User: The target is Immunity protein 30 from Ruminococcus, possibly one domain of it: MELKNHTNAQLYGIIEETEDLDKTGEAFEELMKRSSDDELVEFIEDMAYIEGVPYALDELMKRSPAKAFDMGMDILINNKGDHFLQACVWSACYDFNDTKTVTLMTQRKTPMGYSLTEAILLSMDSYPTNSFPPAFKKLIVDSYNDMPQEKKAEFSEMFDAFSNKF
The starting nanobody is: EVQLLESGGGEVQPGGSLRLSCAASGFKVSRSPMSWYRQAPGKQREWVSVIYMSGGTDYAESVKGRFTISRDNAKNTLYLQMSSLRAEDTAVYYCARVRRRSRDDNEISWGQGTLVTVKP

Predicted structure:
């Protein structure tokens, strides 16, 4: 059955009943596509289903990119949701405005989880060295050192490249 | 600020009925999974029932067929209709808001509780 013909209740039923990420992703996409701007904002703020927040943020980015960026930065700065969500949010914000994202991230006070740290390290390959904020370097270094030992080993080459560049 | 305020508890005879209410503020009950939990004296808090965003419901085996969870979105209120009450249903009943923080982790916000006593 085509998802456009499902009610919101039926779409949530799919999300709640299956672990198939392709099926839940399709249901979230349809749900967000039919949602008003206010409903997208409410979904992002409530975080009742954290895994759906990237779909809501992506849709809002199409409609009101400045608002979506501000909400994404609030998630990153204030450590909202989990670090898997924050990795997705980082990618969206960085793609929208890389310099502003890096500058605003200096406001984050808490260490980052390993999925977010990895996403940032991947992004830093292309970032200019002459404008890099020292406070952001410290955040990245502290977050890497806080990782579980197996993740430190997994990401060590990426982190060494970052340290040599910045 | 999220607040959950349970009411409707009291004393009841075995086989009797009660309806518990939970007035919510700071969020909409229609936008989160909602649950009831209970804690008998000297016992751990246990899950009783959930109502999902889909409208689907589920129940602990010990209450299935006797308890019904529902909500009134216009009043922002969660309900638990209890019937065929037994002595082992004596407990403090808690309303709970459930947020899925990650695949393996949920955040639960608790109300203050309402006491249900089923007389011997």
């Amino acid at each position: 059955m085509e998802l456009k013909n499902h009610t919101n209740a039926q779409l949530y039923g799919i999300i709640e009943e299956t672990e198939d990420l392709d099926k839940t992703g399709e249901a979230f996409e349809e749900l967000m596509k039919r949602s008003s701007d206010d409903e997208l904002v409410e979904f992002i703020e409530d975080m009742a289903y954290i895994e759906g927040v990237p779909y809501a943020l992506d849709e809002l980015m199409k409609r009101s990119p400045a608002k979506a960026f501000d909400m994404g930065m609030d998630i990153l700065i204030n450590n909202k949701g989990d670090h898997f969500l924050q990795a997705c949010v980082w990618s969206a914000c960085y793609d929208f405005n890389d310099t502003k994202t890096v500058t605003l991230m200096t406001q984050r006070k808490t260490p980052m989880g390993y999925s977010l740290t990895e996403a940032i390290l991947l992004s830093m390959d292309s970032y200019p060295t002459n404008s890099f904020p020292p406070a952001f370097k410290k955040l990245i270094v502290d977050s890497y050192n806080d990782m579980p030992q197996e993740k430190k080993a997994e990401f060590s080459e990426m982190f060494d490249a970052f340290s040599n560049k910045f | 600020e999220v607040q959950l305020l349970e009411s409707g508890g009291g004393e009841v005879q075995p086989g009797g009925s009660l309806r518990l209410s939970c007035a919510a503020s700071g969020f909409k009950v229609s936008r989160s999974p909602m649950s009831w939990y209970r804690q008998a004296p000297g016992k751990q808090r246990e899950w009783v029932s959930v109502i999902y965003m889909s409208g689907g419901t589920d129940y602990a085996e010990s209450v299935k067929g006797r308890f019904t969870i529902s909500r009134d979105n216009a009043k922002n209120t969660l309900y638990l209709q209890m019937s065929s009450l037994r002595a082992e249903d004596t407990a403090v009943y808690y309303c709970a808001r459930v947020r899925r923080r990650s695949r393996d982790d949920n955040e639960i916000s608790w109300g203050q509780g309402t006491l249900v006593t089923v007389k011997p």
Where does it sit?

Reply: It covers a largely helical, acidic site. Numbering each chain sequentially, binder Arg31 in CDR1 forms salt bridges with target Glu42 and Asp46. CDR2 meets target Tyr12, Glu16 and Tyr49, while CDR3 runs alongside target Asp46 to Glu51. All structures and outcomes here are predictions, untested by experiment.

User: With that as the template, what does Arg99→Asp do?

Reply: The predicted effect is strongly negative. Arg99 hydrogen-bonds to the backbone of target Asp46, whereas the mutant cannot be placed reliably. The acidic surface probably repels aspartate.

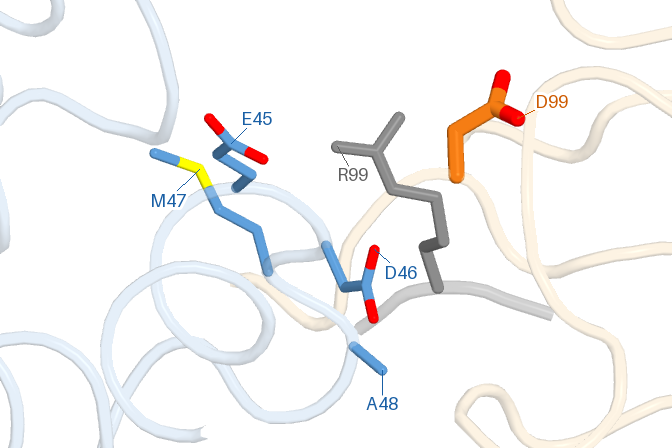
Arg99→Asp near target Asp46, with the old side chain gray, the new one orange and target residues blue. Dashes in these pictures mark polar contacts in a single prediction; the text follows the consensus of the predictions, so the two can differ.

User: And Asp58→Lys + Arg103→Ile?

Reply: The predicted effect is neutral, so the template stays. Neither residue at binder position 58 keeps hold of the target. Ile103 rests against target Glu19, which arginine only grazes, without evident benefit.

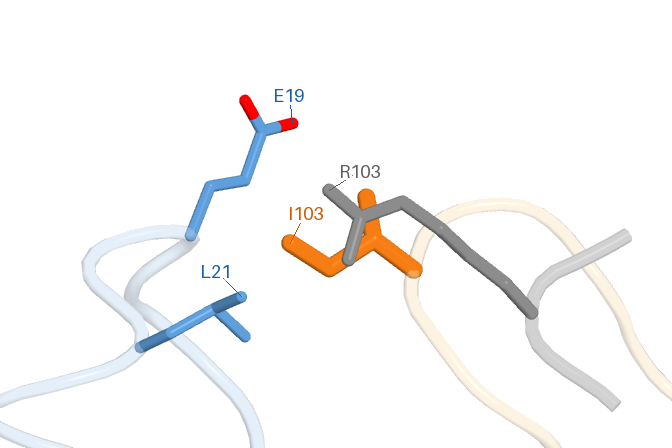
Arg103→Ile near target Glu19 and Leu21.

User: What about Arg31→Thr?

Reply: It is a far poorer predicted binder, with no dependable pose. Short, uncharged threonine presumably cannot replace the salt bridges to target Glu42 and Asp46.

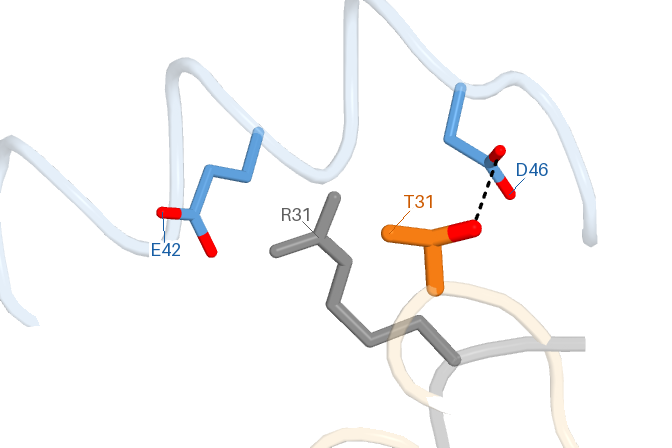
Arg31→Thr near target Glu42 and Asp46.

User: How does Arg103→Tyr fare?

Reply: This mutant is a better predicted binder and becomes the template. Tyrosine lies against target Thr18 and Glu19, perhaps steadying CDR3 with its broad ring. Binder Arg100 gains contact with target Ile15, and binder Arg101 pairs backbones with target Glu51, although binder Arg99 loses its hydrogen bond.

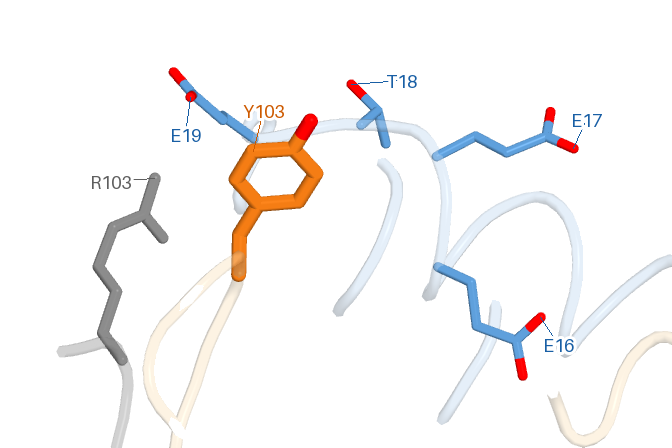
Arg103→Tyr near target Thr18 and Glu19, with the old binder laid onto the new pose.

User: Met53→Leu?

Reply: Predicted binding is essentially unchanged, and the template keeps methionine. Leucine, similarly hydrophobic, preserves the packing against target Tyr12 and Tyr49 and the backbone hydrogen bond to target Glu16.

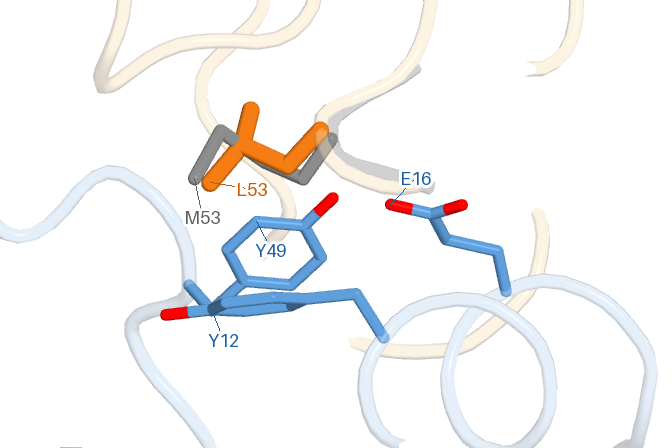
Met53→Leu near target Tyr12, Glu16 and Tyr49.

User: What happens with Pro33→Met + Ser54→Thr?

Reply: Their predicted effect is negative. Position 33 still meets target Tyr49, and position 54 target Tyr12, but binder residues 53 and 54 lose their hydrogen bonds to target Glu16, which pairs with binder Arg100 instead. Threonine's extra methyl may disturb CDR2, though neither change is tested alone.

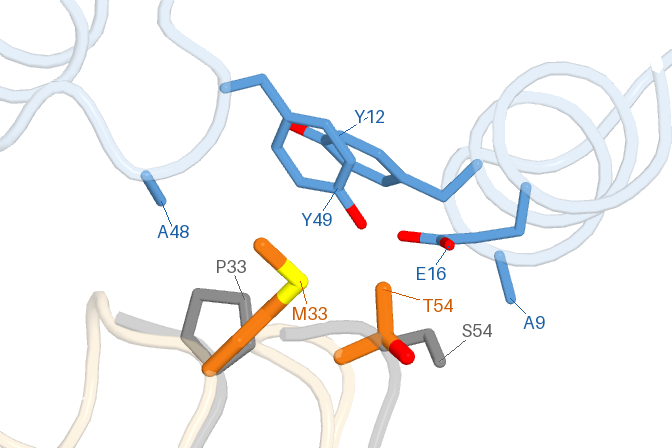
Pro33→Met + Ser54→Thr near target Tyr12, Glu16 and Tyr49, with the old binder laid onto the new pose.

User: And Pro33→Ile + Tyr52→Trp?

Reply: The predicted effect is positive, and both enter the template. Like their predecessors, Ile33 touches target Tyr49 and Trp52 touches target Glu16. Binder Arg31, Met53 and Arg99 gain packing against target Asp46, Ala48 and Ile50 respectively, while binder Arg101 loses its backbone pairing. The larger side chains may together give a snugger fit.

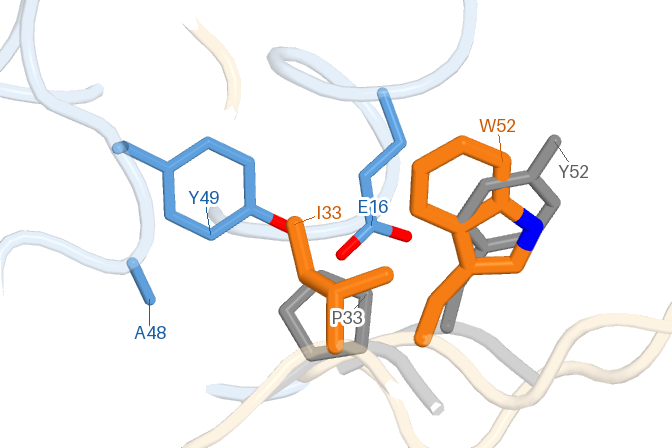
Pro33→Ile + Tyr52→Trp near target Glu16, Ala48 and Tyr49.

User: What about Met53→Tyr + Arg101→Thr?

Reply: That gives a much poorer predicted binder. Tyr53 still meets both target tyrosines but loses target Ala48 and the backbone hydrogen bond to target Glu16. Thr101 only brushes target Asp82, with which the template's arginine forms a salt bridge. Crowding at 53, lost contact at 101, or both could be responsible.

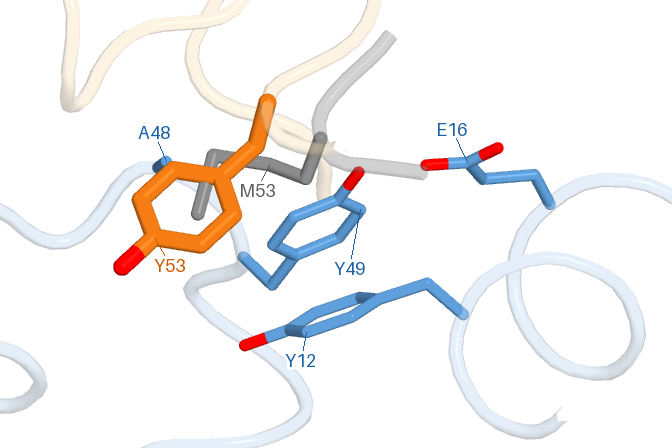
Met53→Tyr near target Tyr12, Glu16, Ala48 and Tyr49.

User: Ile33→Val + Arg97→His?

Reply: The predicted effect is sharply negative, and no reliable pose emerges. In the template, Ile33 touches target Tyr49 and Arg97 hydrogen-bonds to the backbone of target Asp46. Both replacements are shorter, and histidine is usually uncharged, but this mutant cannot separate their effects.

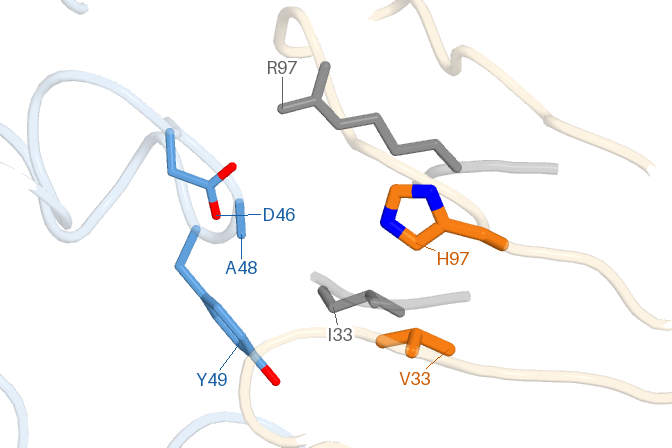
Ile33→Val + Arg97→His near target Asp46 and Tyr49.

User: Ile33→Val + Arg101→Ser?

Reply: This is a far better predicted binder and the new template. Val33 keeps the contact with target Tyr49, and Ser101 replaces the salt bridge to target Asp82 with a hydrogen bond. New hydrogen bonds involving backbone link binder Met53, Arg99 and Ser102 to target Tyr49, Glu45 and Glu51 respectively, so smaller residues may let the loops settle. Binder Tyr103 leaves target Glu19, and binder Arg97 releases target Asp46.

Valine's acceptance here points to His97 as the previous mutant's problem, though losing that Asp46 bond seems insufficient to explain it.

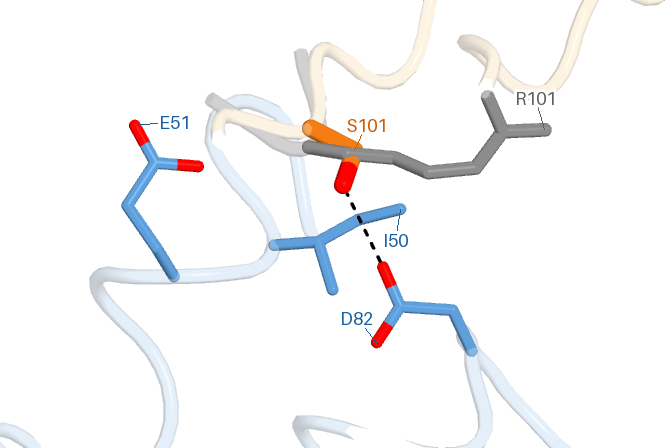
Arg101→Ser near target Ile50, Glu51 and Asp82.

User: How about Ser54→Asn + Arg100→Lys?

Reply: The pair has a strongly negative predicted effect, leaving no trustworthy pose. Ser54 hydrogen-bonds to target Glu16, while Arg100 bonds to the backbone of target Ile15 and forms a salt bridge with target Glu51. Lysine keeps the charge but may not span both partners, and asparagine may be too bulky. Either could be the cause.

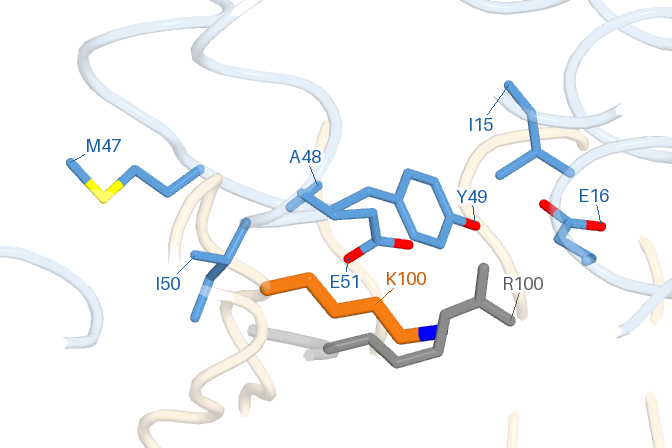
Arg100→Lys near target Ile15, Tyr49 and Glu51, with the mutant laid onto the template's pose.

User: Ser101→Arg + Ser102→Thr?

Reply: The mutant is a poorer predicted binder. Arg101 leans on target Ile50 instead of bonding to target Asp82, and Thr102 loses serine's hydrogen bonds to target Glu51. Binder Tyr103 also leaves target Leu21 and Glu51, suggesting that added bulk displaces the loop.

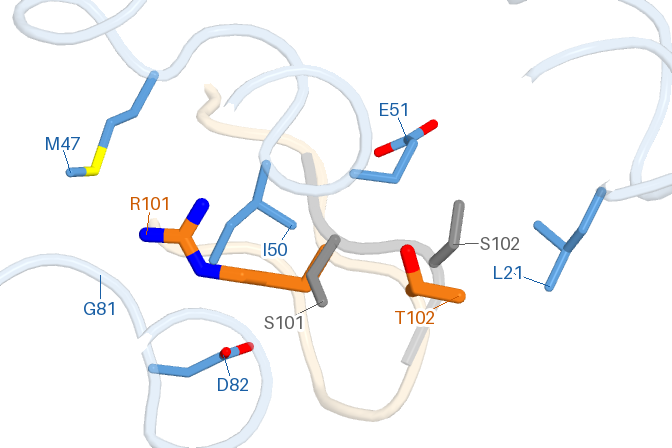
Ser101→Arg + Ser102→Thr near target Ile50, Glu51 and Asp82.

User: What does Arg31→Asn + Met53→Arg do?

Reply: It makes a far poorer predicted binder. Asn31 offers target Glu42 and Asp46 hydrogen bonds in place of salt bridges. Arg53 keeps the backbone hydrogen bonds and bonds to target Tyr12, but loses target Ala48. Removing charge near the acids and adding it among the tyrosines may both be costly.

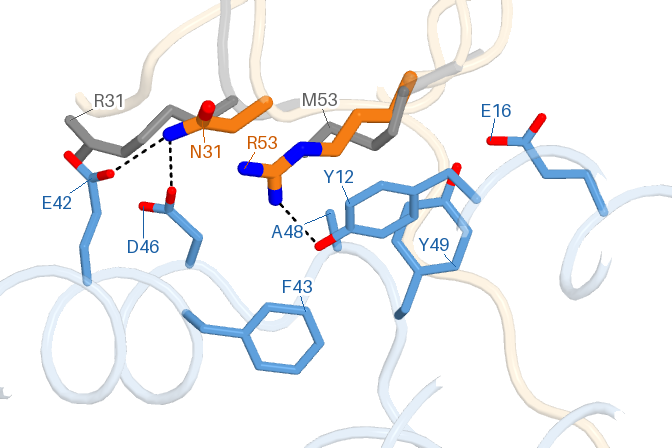
Arg31→Asn + Met53→Arg near target Tyr12, Glu42, Asp46 and Tyr49.

User: And Trp52→Pro?

Reply: Here the predicted effect is negative. Proline still touches target Glu16 but lacks tryptophan's contact with target Tyr49, and binder Arg100 loses its bonds to target Ile15 and Glu51. The large ring may help position that arginine.

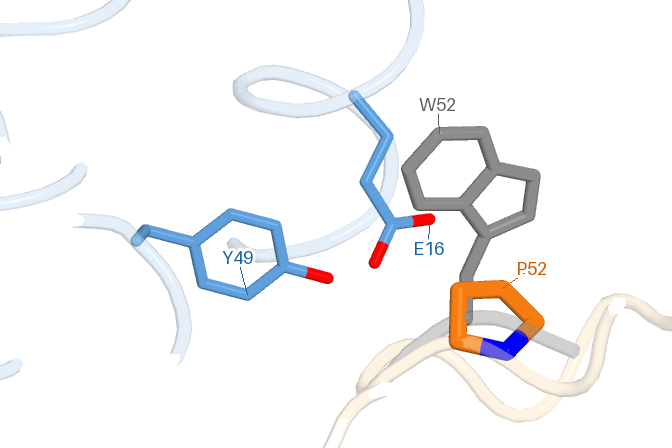
Trp52→Pro near target Glu16 and Tyr49.

User: Arg31→Asn + Asp104→Ile?

Reply: The result is a poorer predicted binder. Asn31 again trades salt bridges for hydrogen bonds, although binder Lys28 now pairs with target Glu42. Ile104 removes a like charge beside target Asp82 but loses contact with target Phe84, and CDR3 gives up some contact with target Glu51. These losses apparently outweigh any relief from repulsion.

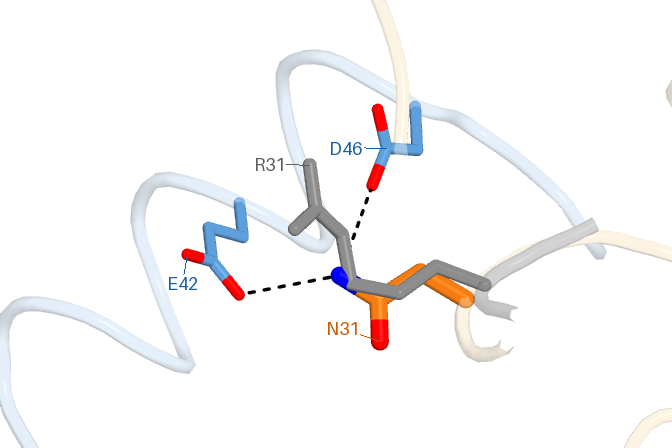
Arg31→Asn near target Glu42 and Asp46.

User: Which design ranks highest?

Reply: The template carrying Pro33→Val + Tyr52→Trp + Arg101→Ser + Arg103→Tyr, a far better predicted binder than the start, with a confidently modelled interface. Its sequence is: EVQLLESGGGEVQPGGSLRLSCAASGFKVSRSVMSWYRQAPGKQREWVSVIWMSGGTDYAESVKGRFTISRDNAKNTLYLQMSSLRAEDTAVYYCARVRRSSYDDNEISWGQGTLVTVKP

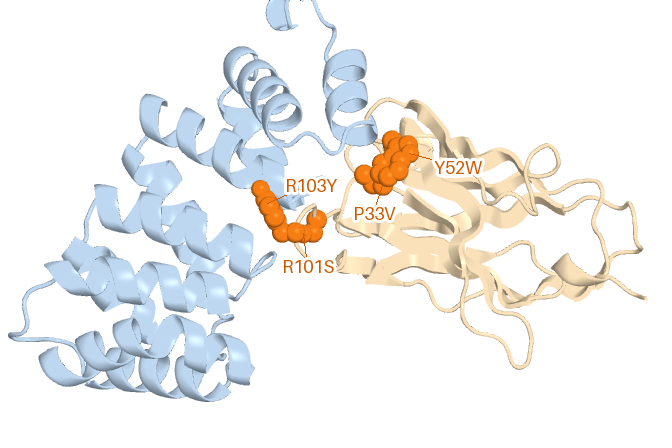
The whole complex, with the target pale blue, the binder pale orange and side chains that differ from the start as orange spheres.

User: What does this target want from a binder?

Reply: The predictions favor arginines facing its acids and exposed backbone: binder Arg31 at target Glu42 and Asp46, Arg99 at the backbone of target Glu45 and Asp46, and probably Arg100 between target Ile15 and Glu51. They favor hydrophobic packing around target Tyr49, from binder Val33, Trp52 and methionine or leucine at 53. An aromatic residue suits binder position 103, where tyrosine ends up against target Leu21, Glu51 and Phe84. Small hydrogen-bonding serines at 54, 101 and 102 appear to suit target Glu16, Asp82 and Glu51 respectively.

The predictions disfavor losing the positive charge at 31, an acid at 99 and proline at 52. Replacing binder Arg97 or Arg100, or adding bulk at 53, 54, 101 or 102, also looks risky, though that evidence comes only from paired changes.